Mutations in a minibinder against lumazine-binding protein

The target is lumazine-binding protein: MKLAKTTLFSSLLFIFSLTTSCNVSNSKENTFEEKTYNQEDYDNVRGAILDYVEALYLVDSTRIIKSVDPKLRKVGYYFNPEKKEYIDNLEMTHQQLVRLAARWNSDFDQADENSPKEIEIFDVNSKTASAKLTAAWGIDLFHLAKVDDTWKIVNVIWQSQPELE

The starting binder has 76 residues: SEESRKLVESIFDHLEEKKEALEGGKREISSSLLVQFIFQQKDRFSRVEDPSEEDRERAEELIEEVEEAYDRLQAQ

Backbone model:
Amino acid sequence: MKLAKTTLFSSLLFIFSLTTSCNVSNSKENTFEEKTYNQEDYDNVRGAILDYVEALYLVDSTRIIKSVDPKLRKVGYYFNPEKKEYIDNLEMTHQQLVRLAARWNSDFDQADENSPKEIEIFDVNSKTASAKLTAAWGIDLFHLAKVDDTWKIVNVIWQSQPELE
Amino acid sequence: SEESRKLVESIFDHLEEKKEALEGGKREISSSLLVQFIFQQKDRFSRVEDPSEEDRERAEELIEEVEEAYDRLQAQ
Repeated sequence: MKLAKTTLFSSLLFIFSLTTSCNVSNSKENTFEEKTYNQEDYDNVRGAILDYVEALYLVDSTRIIKSVDPKLRKVGYYFNPEKKEYIDNLEMTHQQLVRLAARWNSDFDQADENSPKEIEIFDVNSKTASAKLTAAWGIDLFHLAKVDDTWKIVNVIWQSQPELE
Repeated sequence: SEESRKLVESIFDHLEEKKEALEGGKREISSSLLVQFIFQQKDRFSRVEDPSEEDRERAEELIEEVEEAYDRLQAQ
């Protein structure tokens, strides 16, 4: 009875202690799961992904060299609209990505200022991060690492955008 | 249209350039990079409005020639 009455009495004693504890718990820094990262790290992670997509859109390979780790692992999945199935495991090295950035939009007909460039950061830790880019070619999923105080993309898994989206 | 003609000609130019690079022995191109290049050109061609059957056949022929040039390079 005393624990049940304490619970019911807690509804009556809301004003004194439980309400204060609930408000403190919900509004305090300890409940900031979405704030467990350093804002500078978040901004730099976003900046690296921006360098990645703009390297291809603006035909500037130096932004890949800046934002992508030389030990990059990149694999993609391209939807073949004729066969209505994906082509799997399209691999690319860092050096090949640098060259791609110099050529992919060299005619400026693949992307422009209206092309999607949507960045969603899922998680930022002290050494690791994960994110998503929606771009003209489709969806990129990233893993990033902080190396010598510089955030670099170390893994990319990508897919072409399904037409039915 | 003039836009469609320019796009078709650019696609053919990119395919011819790639073929010439492969025939010249550029060994930095992997199968994955080639596949991505080929699909980029196919995607560009899918944006051509009302392509002629002649242009469609030429695009397919050039793609095959690029793939064959790659295969010959890898056999070395």

No experimental data stand behind the structures or binding outcomes described here; all are predictions.

The first round tests S32E, in the binder's second helix, and the variant shows reduced predicted binding. A small hydroxyl side chain becomes a longer, charged one. Neither design can be placed reliably on the target, so contacts cannot explain the loss.

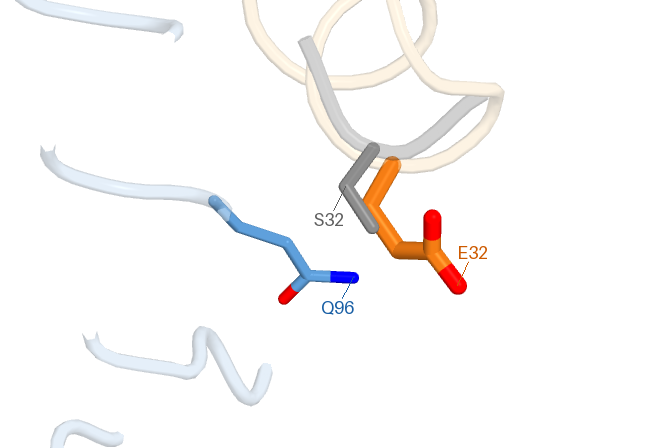
S32E near target Q96, with the old binder laid onto the new pose, the old side chain in gray, the new one in orange and the target residue in blue. Here and below, any dashes link polar atoms that lie close in one sampled model; the text counts only contacts that most of the models share.

With F39I, further along that helix, predicted binding deteriorates relative to the running best, still the starting design. An aromatic ring gives way to a smaller, branched group, but the binding mode is too uncertain to say what it touches.

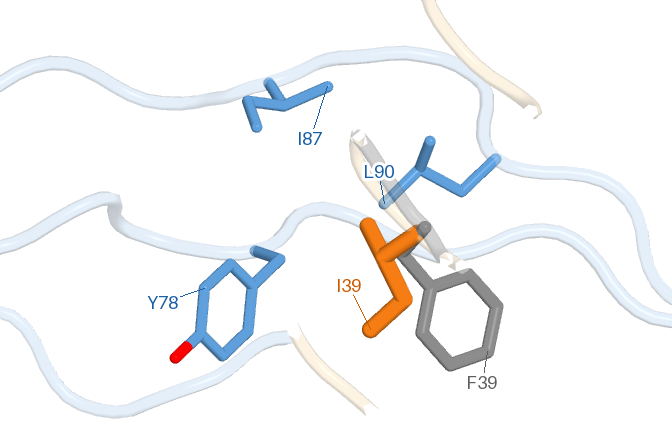
F39I near target Y78, I87 and L90, with the old binder laid onto the new pose.

In a word, the prediction for F39S is worse. Serine, like isoleucine, removes the ring, which may mean that a broad aromatic surface matters here, although there is no dependable complex to check this against.

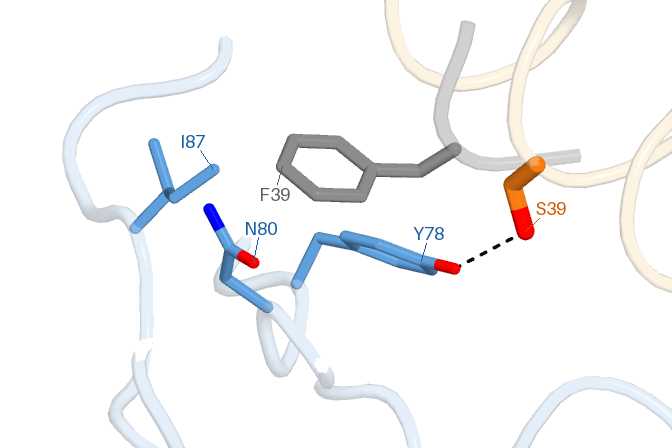
F39S with target Y78, N80 and I87.

If the binder carries E28Q, it is expected to bind less strongly. This mutation removes a negative charge from the loop before the second helix while roughly preserving side-chain shape. The placement again remains unresolved, leaving the cause open, and the starting design is retained.

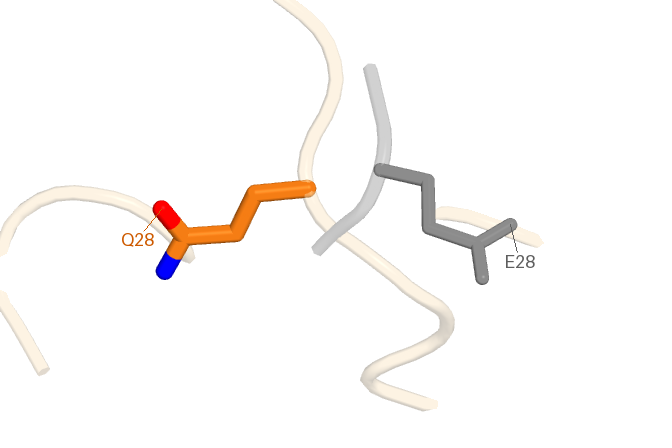
E28Q, with the old binder laid onto the new pose and no target residue close enough to draw.

Q36I, in the second helix, is predicted to leave the binder holding the target far more tightly. Where the glutamine version has no well-defined position on the target, the variant does, with I36 resting against target L100 and W158. The likely reason is that a hydrocarbon side chain suits this leucine and tryptophan patch, whereas a buried amide would give up water with little in return. Q36I becomes the running best.

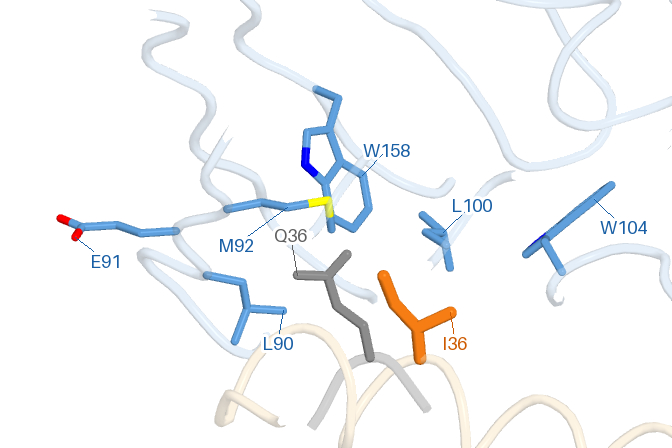
Q36I with target L90, E91, M92, L100, W104 and W158.

Adding S32D renders the modelled binder far less sticky toward the target. In the running best, S32 lies against target L90 and hydrogen-bonds to the backbone of target E91. With aspartate, the complex is no longer reliably defined. A carboxylate cannot donate a hydrogen bond as serine can, and its added size and charge probably fit poorly so near the target's strand. Serine stays.

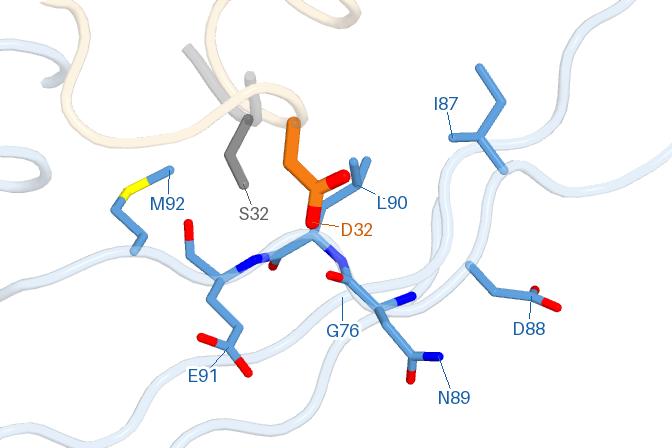
S32D with target G76, I87, D88, N89, L90, E91 and M92, the variant laid onto the earlier design's pose.

The V35F variant shows greatly reduced predicted binding. V35, on the second helix, nestles among target Y78, I87 and L90, while the phenylalanine version finds no convincing placement. Both residues are hydrophobic, so the difficulty is probably shape: a space that suits valine may have no room for a ring. The mutation is dropped.

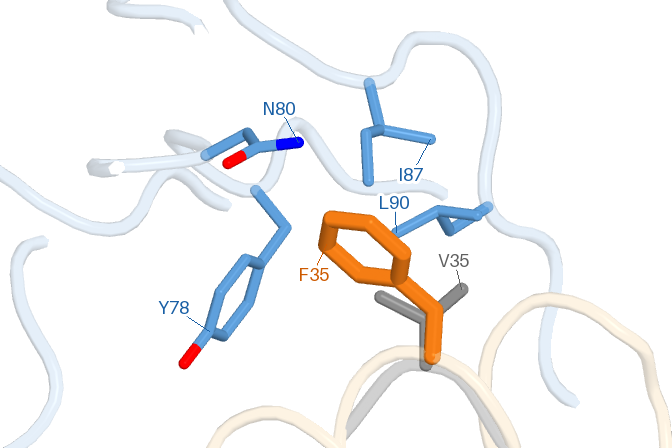
V35F with target Y78, N80, I87 and L90, the variant laid onto the earlier design's pose.

With S32Y, computed binding deteriorates sharply relative to the running best. Tyrosine reaches target L90, E91, M92 and W158, but serine's hydrogen bond to the E91 backbone disappears. Binder V35 also loses target L90, and binder F39 loses target I87, suggesting that the ring props the helix away from the surface. Glutamate, aspartate and tyrosine all fare worse than serine, consistent with a position that needs to stay small. Q36I alone remains the running best.

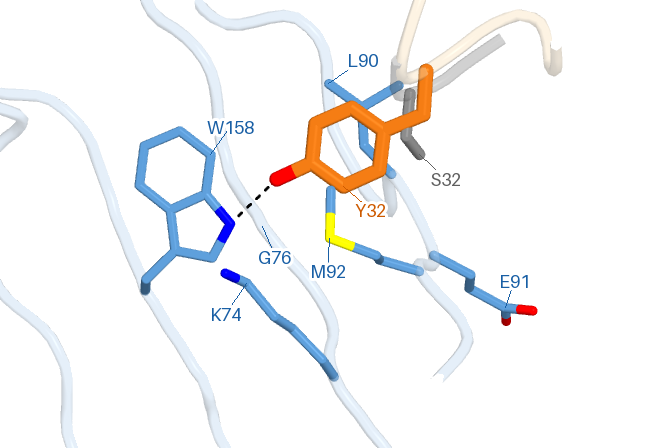
S32Y with target K74, G76, L90, E91, M92 and W158.

For the loop mutation K26D, the one-word prediction is better. Lysine makes no lasting contact with the target, whereas aspartate forms a salt bridge with target R99. Reversing the charge beside this arginine plausibly explains the gain. It comes even though binder K18 now sits near the similarly charged R99, binder E28 no longer packs against R99, and binder F39 parts from target I87. K26D/Q36I becomes the running best.

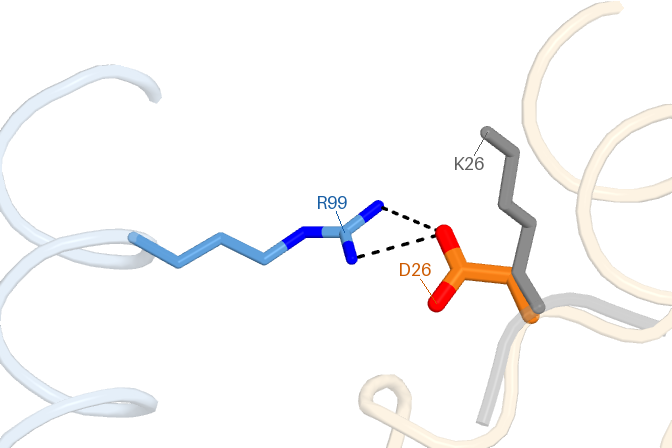
K26D with target R99.

If this binder takes F39D, it is expected to bind less strongly. F39 spreads across target Y78, N80 and P81. Aspartate keeps only Y78, to which it also hydrogen-bonds. Elsewhere, binder R47 gains a salt bridge with target D109, but binder I36 loses target W158. The new polar interactions apparently do not repay the lost packing, and F39 is kept.

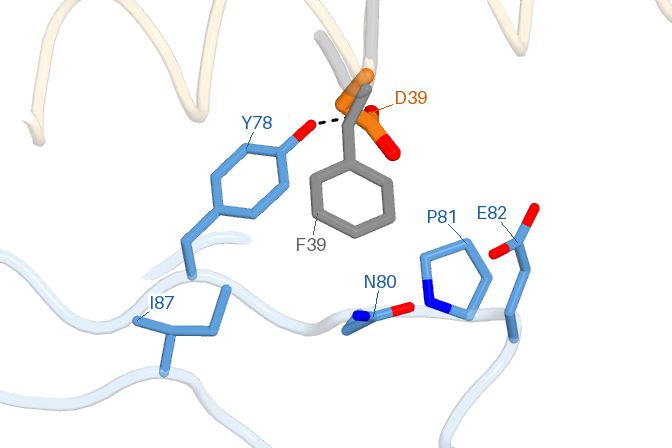
F39D with target Y78, N80, P81, E82 and I87.

E28G probably leaves the binder holding the target about as tightly, according to the prediction. E28 packs against and hydrogen-bonds to target Q95 and forms a salt bridge with target R99, while glycine only grazes target Q96 and R99. Binder L33 gains contact with R99, which might compensate, but the contacts do not readily explain why losing the whole side chain costs so little. With no clear gain, the running best keeps E28.

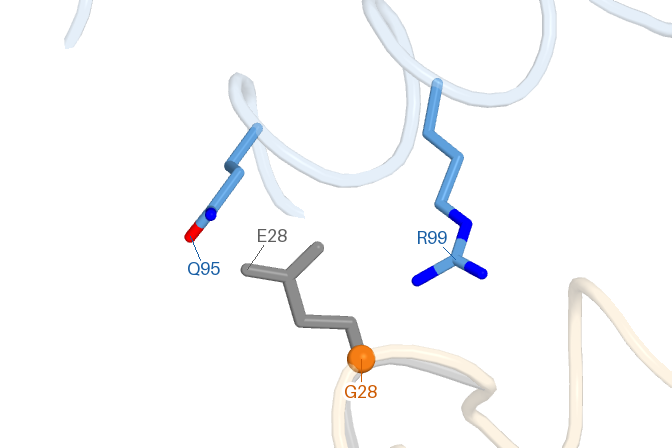
E28G with target Q95 and R99.

L33Y, in the second helix, renders the modelled binder less sticky. Leucine contacts target M92, Q96 and L100; tyrosine keeps M92 and Q96 but trades L100 for R99. Binder H14 and E17 gain a hydrogen bond and a salt bridge, respectively, with target R103, while binder R44 stops packing against target D107. The larger, more polar ring seems a poorer match for the hydrophobic surface around L100, and it is not carried forward.

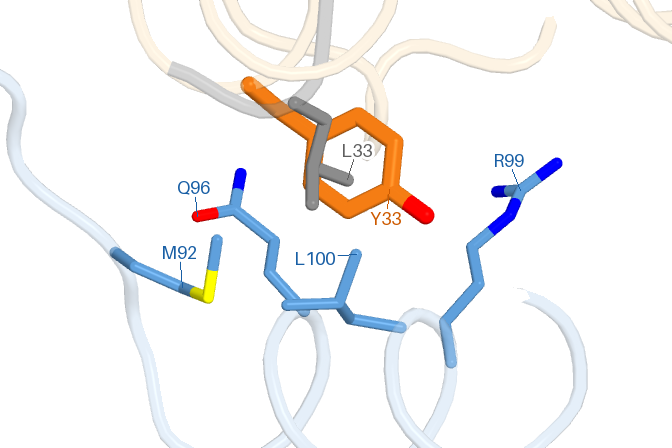
L33Y with target M92, Q96, R99 and L100.

The F39L variant shows reduced binding in the prediction. Leucine touches target Y78 but misses N80 and P81. In the first helix, binder H14 exchanges packing on target D107 for packing and a hydrogen bond with target R103, binder E17 also meets R103, and binder K18 is no longer close to target R99 and R103. These shifts do not rescue the variant, and F39 stays. Isoleucine, serine, aspartate and leucine all fall short here, suggesting that the ring's reach and flat face matter beyond simple hydrophobicity.

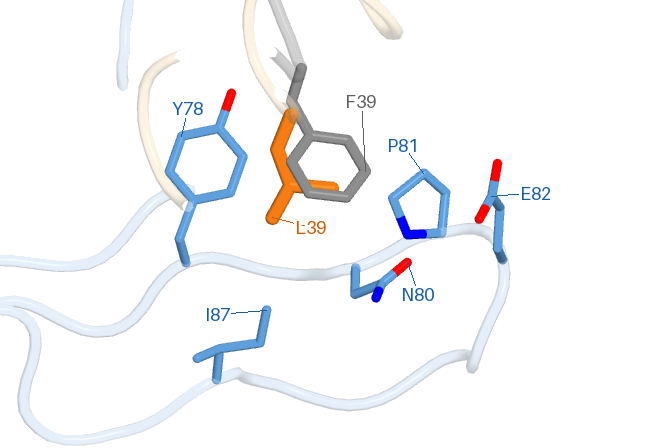
F39L with target Y78, N80, P81, E82 and I87.

With L33E, predicted binding deteriorates relative to the running best. Glutamate lies against target R99 and forms a salt bridge with it, but gives up leucine's contacts with target M92, Q96 and L100. Binder I36 also loses target W158, and binder R47 loses a hydrogen bond to the backbone of target D109. As with tyrosine, reaching R99 appears to be a poor exchange for leaving L100. Leucine is retained.

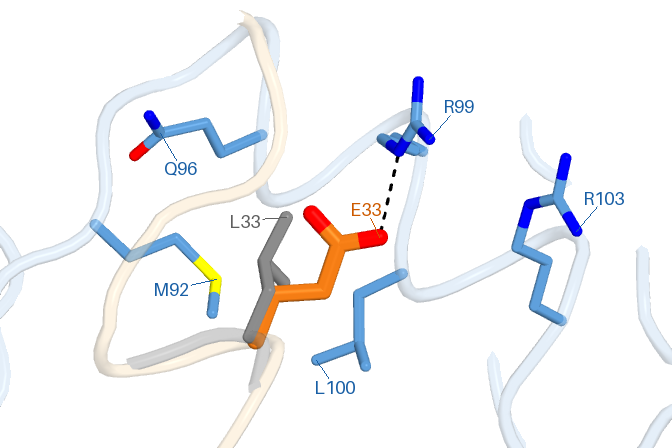
L33E with target M92, Q96, R99, L100 and R103.

Summed up in a word, the computed outcome of the loop mutation S30N is better. Serine only brushes target E91 and Q96, whereas asparagine hydrogen-bonds to the E91 backbone and to Q96. Its longer amide side chain probably spans a gap that serine cannot. Binder E28 and I29 also settle against target R99, although binder S32 gives up its own hydrogen bond to the E91 backbone. The mutation is carried forward.

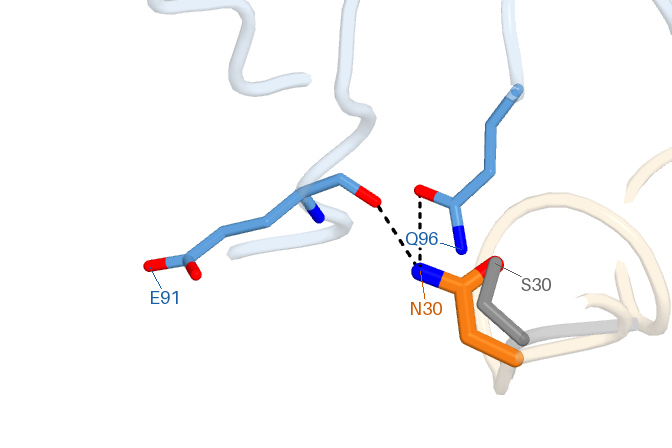
S30N with target E91 and Q96.

The best design overall is K26D/S30N/Q36I, which has a confidently modelled interface and is predicted to bind far better than the start.

Its sequence is: SEESRKLVESIFDHLEEKKEALEGGDREINSSLLVIFIFQQKDRFSRVEDPSEEDRERAEELIEEVEEAYDRLQAQ

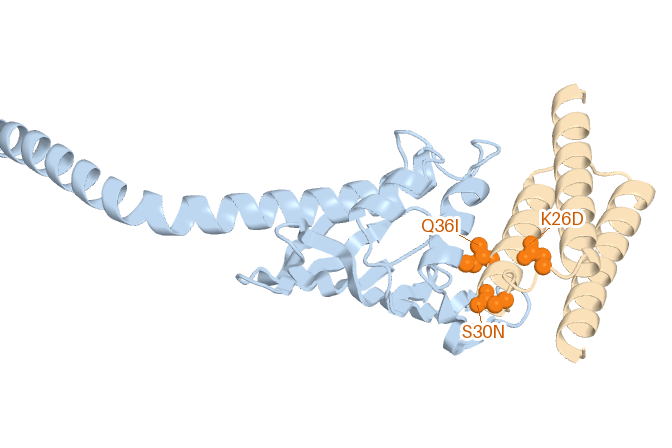
The whole final complex, with the target in pale blue, the binder in pale orange and the side chains changed by K26D/S30N/Q36I as orange spheres.

Against this target, the predictions favor a closely fitted hydrophobic face on the binder's second helix. Isoleucine at position 36, against target L100 and W158, brings the largest gain. Around it, they favor leucine at 33 for target M92 and L100, a compact valine at 35 for target Y78, I87 and L90, and phenylalanine at 39 across target Y78, N80 and P81. Position 32 does best with a small serine beside target L90, even though its hydrogen bond is absent from the final complex.

In the binder's loop, the predictions favor an acid at 26 to pair with target R99 and an amide at 30 to link target Q96 with the E91 backbone. Position 28 is less clear: glycine is tolerated, yet glutamine lowers predicted binding in the starting design. Further polar contacts, not tested by mutation, join binder H14 to target D107, binder Q40 to the backbone of target W104, binder K42 to target E82, and binder R44 to target D107 and D109.

The predictions disfavor bulk or negative charge at binder position 32, a large ring at 35, glutamine at 36 and lysine at 26. They also disfavor giving up the packing at 33 or 39, even when a new hydrogen bond or salt bridge comes in exchange.